# A nanobody against ATP synthase subunit delta

The starting design is a nanobody modelled with all three of its CDR loops against a helical surface of ATP synthase subunit delta from an Acidobacteriota bacterium.

Target sequence: MSIAIANRYARALADVVGAAGNYRAVLQELEDFALVWRESAELAAVFDSPAVALDSKIGLLDRILEHLGTSKTTSNFLRILARNYRLAELEGIRVAFRQAVNHRQGIVEVQVWSATDLPAEQRTTLAARFREVTGQPVELEFQADPALLGGVRARIESRVYDGSVRGHLDAIRERLAVR

Starting nanobody: EVQLVESGGGLVQAGDSLRLSCTASGRTSLYLMYAWFRQAPGKEREFVSVINLILGTTDYADSVRGRFSISADSAKNTVYLQMNSLKPEDTAVYYCAVIRSLSLERGRRPEEYDHWGQGTQVTVSS

The predicted pose of the binder on its target:
Amino acid sequence: MSIAIANRYARALADVVGAAGNYRAVLQELEDFALVWRESAELAAVFDSPAVALDSKIGLLDRILEHLGTSKTTSNFLRILARNYRLAELEGIRVAFRQAVNHRQGIVEVQVWSATDLPAEQRTTLAARFREVTGQPVELEFQADPALLGGVRARIESRVYDGSVRGHLDAIRERLAVR
Amino acid sequence: EVQLVESGGGLVQAGDSLRLSCTASGRTSLYLMYAWFRQAPGKEREFVSVINLILGTTDYADSVRGRFSISADSAKNTVYLQMNSLKPEDTAVYYCAVIRSLSLERGRRPEEYDHWGQGTQVTVSS
């Protein structure tokens, strides 16, 4: 399944980058290449073609990576994906890698639903409240849900290593779900 | 963001040569192809030439093939259009544009381009 494959590649990259200590740069480099991939249908066609030798595909990839100024770590990873015919999975791998990085850095991902779009000031206030309650940095994803009659609903996607987060999540839920 | 500045336009006589430059600044690394388009008074913007920076491949409109040459200097973030054997029909405002695609076919279509320069005037007298 593409999710299981994405998680495997993401974990391997996170292990390599953790030794080097620069997750932020690798995240940006993957996003830049993912944009190029998404915007160029002919690139995907070349990588899918059995008429194009693997060495030629890698040569094309290397030219793009040089143009983008991509680091050695990210370039090696993208070459591994290309050799395994996984460049079409890059977006899923990028998302899984961001989640793995957040988990390792103790960044809590929070999904927030509200009846209407929240103003930027309210979004900032809510992020500060989640940071205060969790004791950790947070990343909030906001969505409108017209079915809500008012207030906000939040779900915390825990990717932390230990199970001690469960009690904190229950306390947060009680504070935010007051009617 | 990316900004494109064209230069090198002017008034020349038929048969003369002229070289246009397009210098890019800002977040240029995401753009894989540069093109030149031109627009004569009362006419629609038409394709002139495109260069693929990754493969070094080029394409030209039939009306300029053999007379115009597109090239790039990556160190200067600059793309050139060398225009030889100029004709009065080449009179137009010349625009530089950039796109994130590698497709030369997409590169011929003005609606595919993300960013445009303000243009430089080329006038060819008879």

Residues are numbered sequentially along each chain, not by an antibody scheme. All structures and binding effects described here are computed, not observed.

CDR1 lies against the target's Asp32, His67 and Leu68, CDR2 against its Arg63, Ile64 and His67, and CDR3 against its Leu35, Glu39 and Glu42. Each mutant is made from, and compared with, the best design so far, called the template. Mutations always refer to the nanobody.

## Mutant 1

Q: In CDR1, Ser29 makes a backbone hydrogen bond to target His67 and touches target Leu68, while Leu30 rests on target Asp32. What do S29L and L30F do?

A: Predicted affinity is lower, and no reliable pose emerges. Two larger, hydrophobic neighbours may crowd the loop.

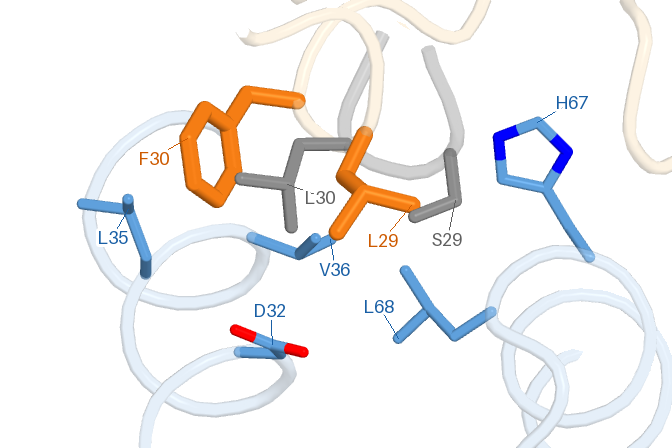
S29L and L30F near target Asp32, His67 and Leu68, with old side chains gray, new ones orange and target residues blue. Only one of the repeated predictions is pictured each time, with dashes for its possible hydrogen bonds; the text counts only contacts that most of the models share.

## Mutant 2

Q: Ser29 lies by target His67 and Leu68, and the nanobody's Leu32 only grazes target Val36 and His67. How do S29N and L32W fare?

A: The pair is predicted to be beneficial and becomes the template. Asn29 keeps the His67 bond and adds one to the backbone of target Leu68. Trp32 lies against target Val36 and His67, plausibly filling space that leucine leaves open. Either could drive the gain, which comes despite Ile54 losing its packing against target Arg63.

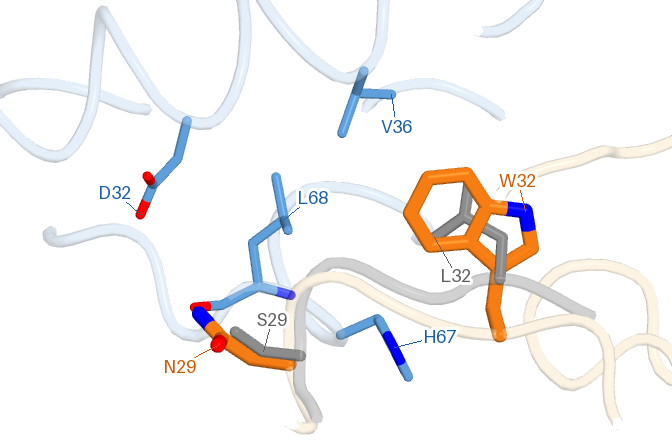
S29N and L32W with target Asp32, Val36, His67 and Leu68.

## Mutant 3

Q: Leu30 contacts target Asp32, and Leu102 in CDR3 contacts target Glu42 and Leu43. What follows from L30F with L102I?

A: The mutant ranks far worse and cannot be placed with confidence. Both positions stay hydrophobic, so shape may be the difficulty.

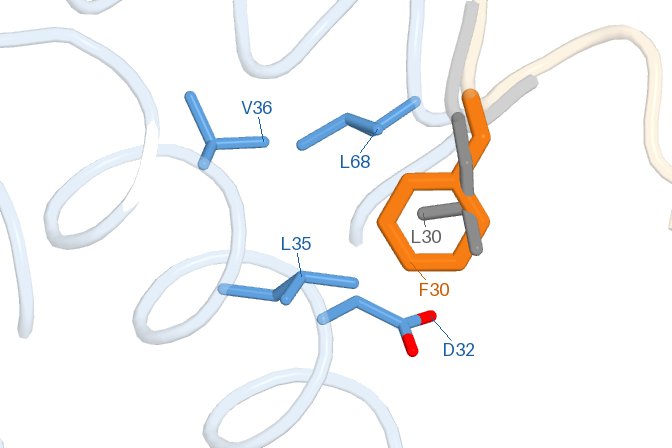
L30F with target Asp32, Leu35, Val36 and Leu68.

## Mutant 4

Q: Ile54 in CDR2 bonds through its backbone to target Arg63 and leans on target Ile64 and His67. What if I54L accompanies L30F, beside target Asp32?

A: Predicted affinity is much lower, with no dependable pose. Phe30 is common to every setback so far, but has never been tested alone.

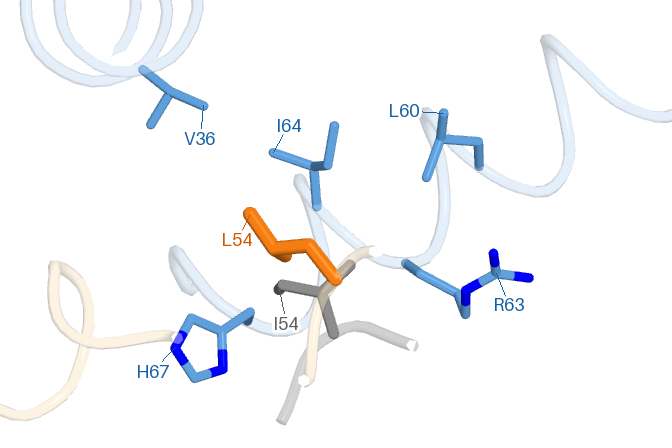
I54L with target Val36, Leu60, Arg63, Ile64 and His67.

## Mutant 5

Q: Leu55 in CDR2 scarcely reaches target Leu60 and Arg63, and Leu30 sits on target Asp32. What is the effect of L30F with L55Y?

A: It is predicted to be neutral, so the template stays. Tyr55 now presses against target Leu60 and Arg63, Phe30 adds target Leu35, and Ile54 and Leu102 gain contacts. However, the nanobody's Arg27 loses a salt bridge to target Asp32, and Asn29 loses its bond to target Leu68. Gains and losses may cancel.

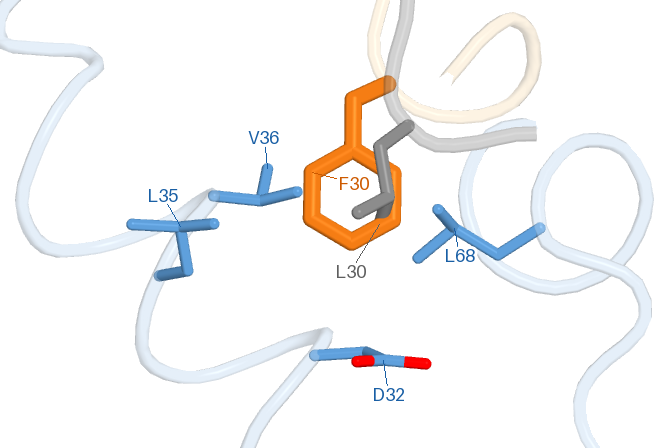
L30F beside target Asp32, Leu35, Val36 and Leu68.

## Mutant 6

Q: Asn29 hydrogen-bonds to target His67 and Leu68, while Leu55 brushes target Leu60 and Arg63. How do N29Y and L55F compare?

A: They rank worse. Tyr29 gives up the Leu68 hydrogen bond but bonds to target Asp32 and lies against it and Leu68, and Phe55 settles on target Leu60 and Arg63. These added contacts do not explain the decline.

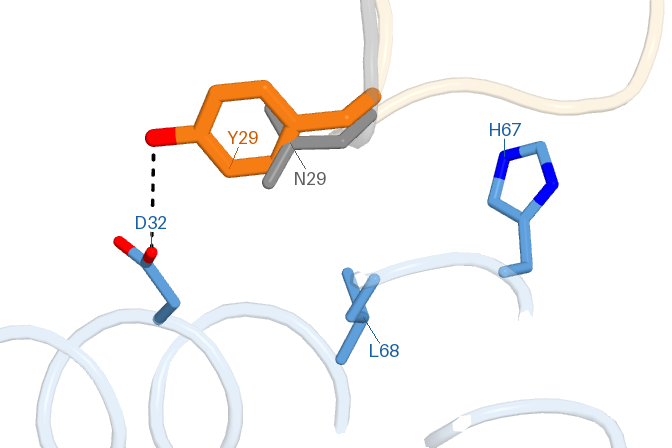
N29Y with target Asp32, His67 and Leu68.

## Mutant 7

Q: In CDR3, Arg100 lies on target Leu35 and Ser101 hydrogen-bonds to target Glu42. What happens with R100E and S101H?

A: The pair is predicted to be strongly deleterious, and the pose is uncertain. Glu100 could be repelled by the target's Glu39 and Glu42, and histidine may be too large to replace serine.

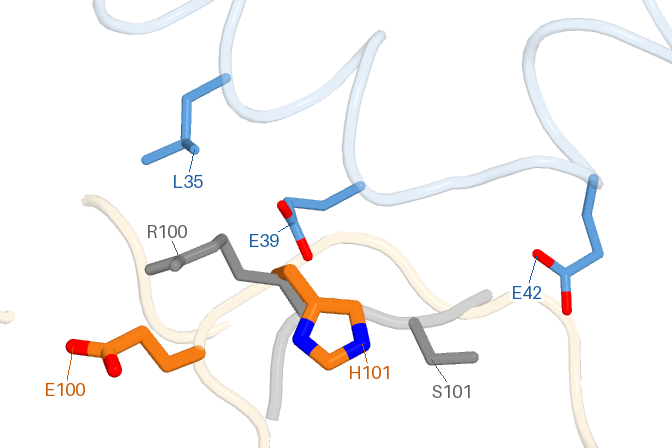
R100E and S101H with target Leu35, Glu39 and Glu42.

## Mutant 8

Q: With Arg100 on target Leu35 and Ser101 bonded to target Glu42, what do R100K and S101R do?

A: Predicted affinity is again far lower, without a trustworthy pose. Extra positive charge is evidently not enough on this acidic patch. Both mutants at these positions remove arginine from 100 and enlarge 101, and either could be the cause.

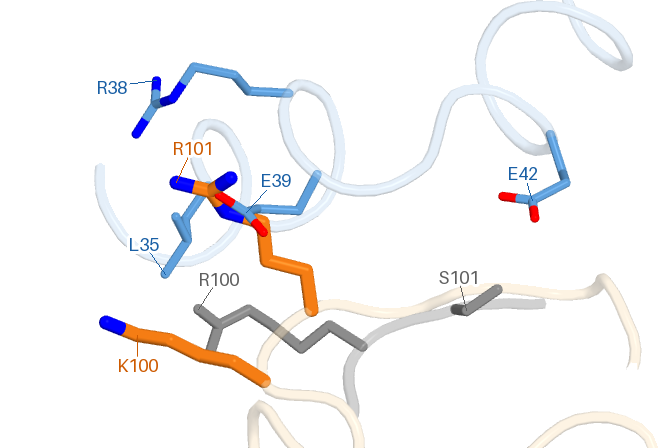
R100K and S101R laid onto the template's pose, with target Leu35, Arg38, Glu39 and Glu42.

## Mutant 9

Q: Ile54 touches target Arg63, Ile64 and His67, and Leu55 hardly meets target Leu60 and Arg63. What comes of I54L with L55Y?

A: Predicted affinity is higher, making this the template. Leu54 preserves isoleucine's contacts, while Tyr55 covers target Leu60 and Arg63, a plausible fit for a ring against nonpolar carbon. Arg100 reaches target Val36, and Leu102 gains target Leu60 and a backbone bond to target Glu42. Each mutation has fared less well paired with L30F, hinting that Phe30 is a burden.

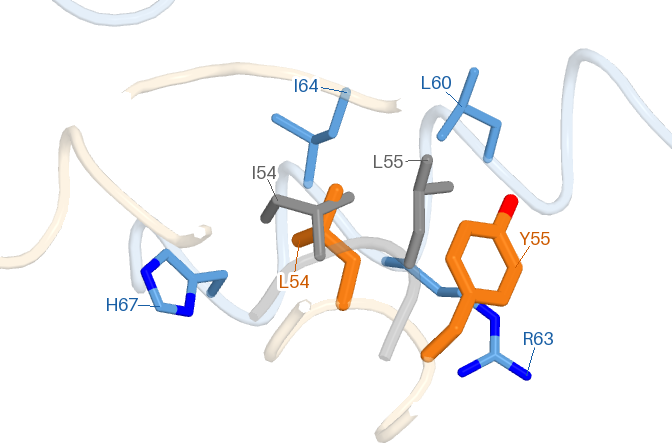
I54L and L55Y with target Leu60, Arg63, Ile64 and His67.

## Mutant 10

Q: Leu102 now rests on target Glu42 and Leu60, with a backbone bond to the former, and Leu30 still meets target Asp32. How do L30F and L102I behave on this template?

A: They are predicted to be deleterious. Phe30 spreads onto target Leu35, Val36 and Leu68, and Ile102 adds target Leu43. The contacts offer no explanation, and show that touching more residues need not improve a design.

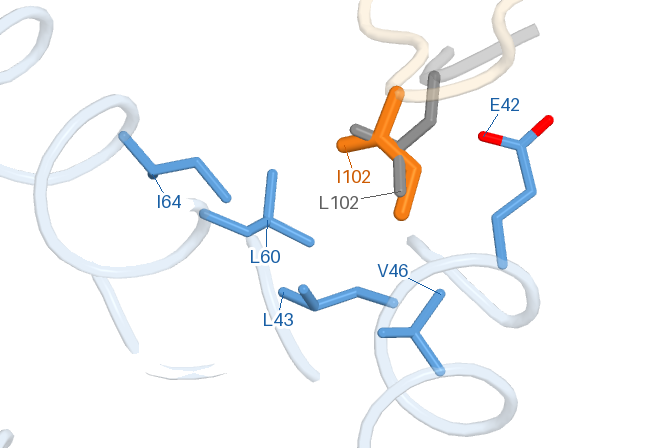
L102I with target Glu42, Leu43, Val46, Leu60 and Ile64.

## Mutant 11

Q: Ser101 and the Leu102 backbone both hydrogen-bond to target Glu42, and Leu102 also touches target Leu60. What results from S101V with L102I?

A: The mutant ranks much worse. Val101 just skims target Glu39, Ile102 moves to target Ser40, and both Glu42 bonds vanish. Leu54 also leaves target His67, and Tyr55 leaves target Arg63. Valine has no hydroxyl to offer a carboxylate, which may contribute to the shift.

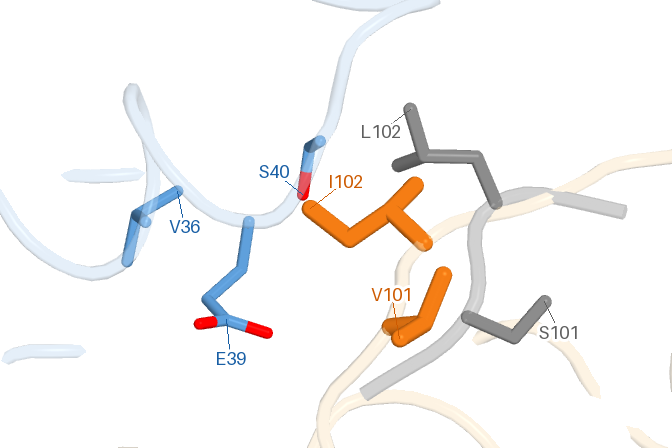
S101V and L102I, with the template laid onto the mutant's pose, near target Val36, Glu39 and Ser40.

## Mutant 12

Q: Tyr31 makes a backbone bond to target His67, and Leu54 contacts target Arg63, Ile64 and His67. What about Y31R and L54V?

A: Predicted affinity is much lower, and the model finds no convincing placement. Valine may be too short to cover target Ile64, or the tyrosine ring may help shape CDR1.

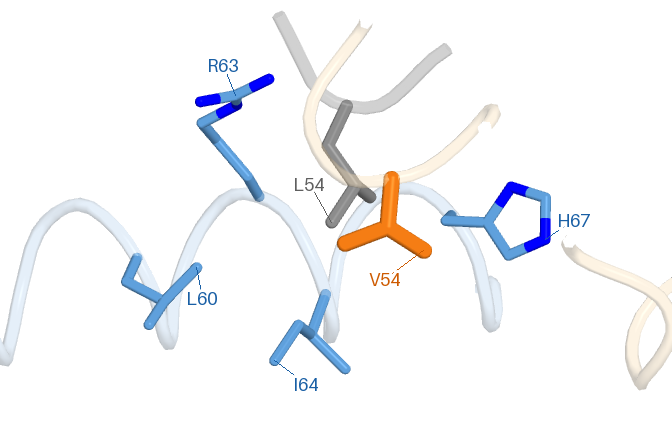
L54V with target Leu60, Arg63, Ile64 and His67.

## Mutant 13

Q: Leu54 lies against target Ile64 and His67, whereas Gly107 in CDR3 has no lasting target contact. How do L54I and G107A rank?

A: Worse than the template. Ile54 keeps leucine's contacts and adds packing on target Arg63, while Ala107 stays clear of the target. Leu102 loses its backbone bond to target Glu42, although Arg100 and Ser103 gain contacts. Alanine may restrict the loop, but the reversion at 54 could also matter.

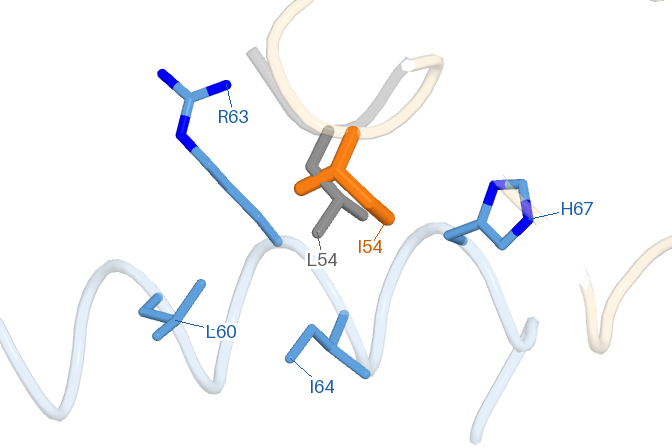
L54I with target Leu60, Arg63, Ile64 and His67.

## Mutant 14

Q: Asn29 bonds to the backbone of target Leu68, and Leu102 nestles against target Glu42 and Leu60. What do N29D and L102T bring?

A: They are predicted to be highly deleterious, leaving the pose unresolved. Aspartate lacks asparagine's hydrogen-bond donor and puts negative charge near target Asp32, while threonine offers less hydrophobic surface. Either might be responsible.

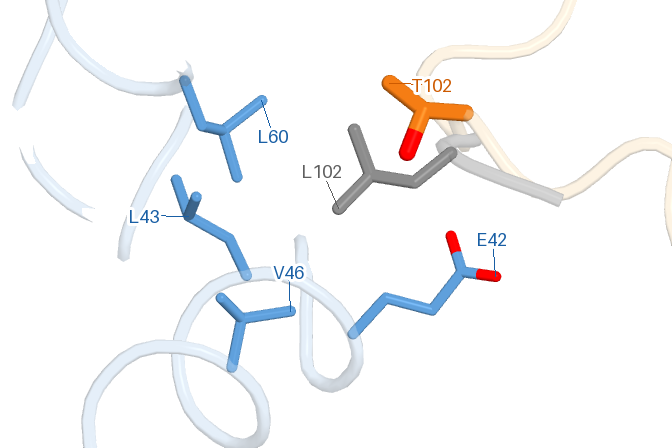
L102T laid onto the template's pose, with target Glu42, Leu43, Val46 and Leu60.

## Mutant 15

Q: Leu54 sits on target Ile64 and His67, and Leu102 on target Glu42 and Leu60. What is expected of L54W with L102V?

A: The pair ranks far worse and yields no credible pose. Tryptophan may overfill its site, and valine may fall short of target Leu60.

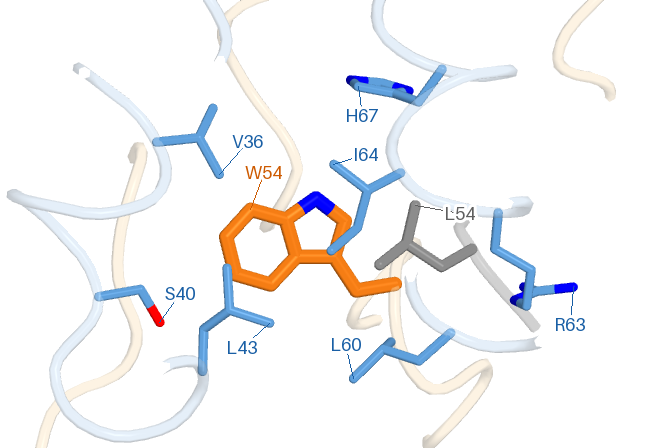
L54W among target Val36, Ser40, Leu43, Leu60, Arg63, Ile64 and His67.

## Mutant 16

Q: Leu53 and Leu54 both contact target His67, and Leu54 also meets target Arg63 and Ile64. How do L53D and L54R perform?

A: Predicted affinity is far lower, and the placement is unreliable. Charged groups probably suit this hydrophobic contact poorly, and Arg54 would lie near the like charge of target Arg63.

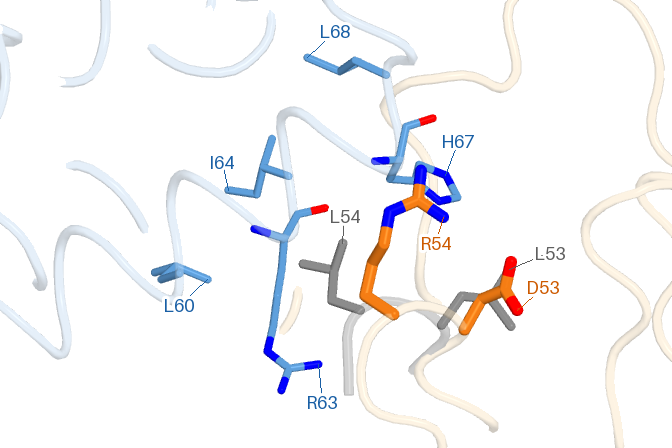
L53D and L54R laid onto the template's pose, with target Leu60, Arg63, Ile64, His67 and Leu68.

## Mutant 17

Q: Asn29 bonds to the target's Leu68 backbone, and Tyr55 covers its Leu60 and Arg63. What do N29S and Y55D do?

A: The mutant ranks about level with the template, which is kept. Ser29 makes a backbone bond to target His67 instead, Asp55 only grazes target Arg63, and Arg100 leaves target Val36. The contacts do not explain the tie, but neither Asn29 nor Tyr55 appears indispensable.

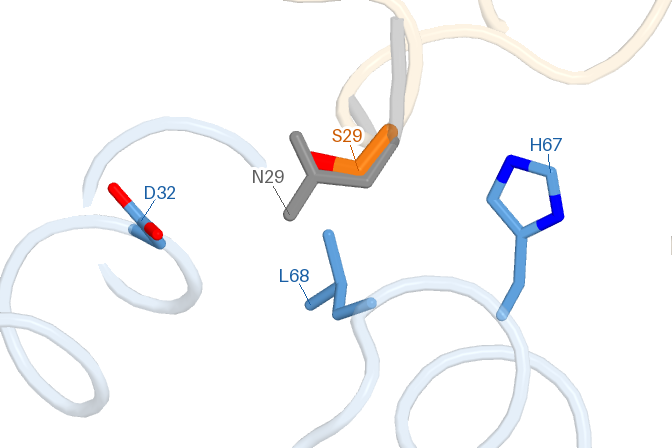
N29S with target Asp32, His67 and Leu68.

## Mutant 18

Q: Ile99 in CDR3 has no persistent target contact, while Leu102 lies on target Glu42 and Leu60 and bonds to Glu42 through its backbone. What follows from I99G with L102I?

A: Predicted affinity is higher, and the mutant becomes the template. Ile102 keeps leucine's contacts, Gly99 stays off the target, and Ser103 replaces Ser101 in hydrogen-bonding to target Glu42. Since L102I fares poorly with other partners, glycine may let the loop settle differently, though it is not tested alone.

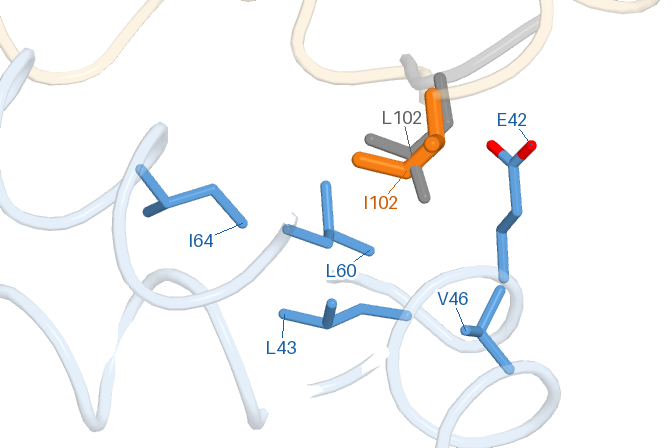
L102I beside target Glu42, Leu43, Val46, Leu60 and Ile64.

## The final design and what the target favors

Mutant 18 is the best overall, carrying S29N, L32W, I54L, L55Y, I99G and L102I. It ranks far better than the start, with a confidently predicted interface.

Final nanobody: EVQLVESGGGLVQAGDSLRLSCTASGRTNLYWMYAWFRQAPGKEREFVSVINLLYGTTDYADSVRGRFSISADSAKNTVYLQMNSLKPEDTAVYYCAVGRSISLERGRRPEEYDHWGQGTQVTVSS

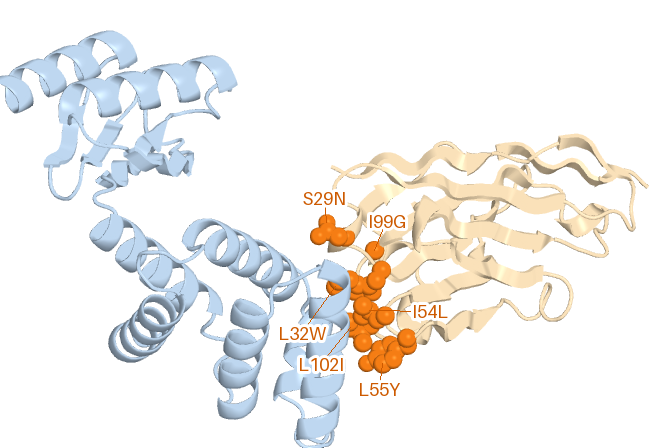
The final complex, with the target pale blue, the nanobody pale orange and side chains that differ from the start as orange spheres.

The predictions favor hydrophobic cover over the target's Val36, Leu60, Ile64 and His67, supplied by a large ring at nanobody position 32, leucines at 53 and 54, and isoleucine at 102 alongside Gly99. Tyrosine fits at 55, though a mutant with aspartate there ranks similarly. Backbone bonds from Tyr31 to target His67, Leu54 to target Arg63, and Ile102 and Ser103 to target Glu42 hold the loops in place.

Around this core, they favor small polar residues at 29, 101 and 103, and arginines facing the target's acids. Arg27 pairs with target Asp32, Arg100 with target Glu39, and Arg106 with target Glu42, although the nanobody's Glu112 remains close to that last like charge.

The predictions argue against phenylalanine in place of Leu30, replacing Arg100 or Ser101, charge at 53 or 54, a smaller or much larger residue at 54, and a smaller one at 102. Because every mutation is tested in a pair, these single-position preferences remain inferences.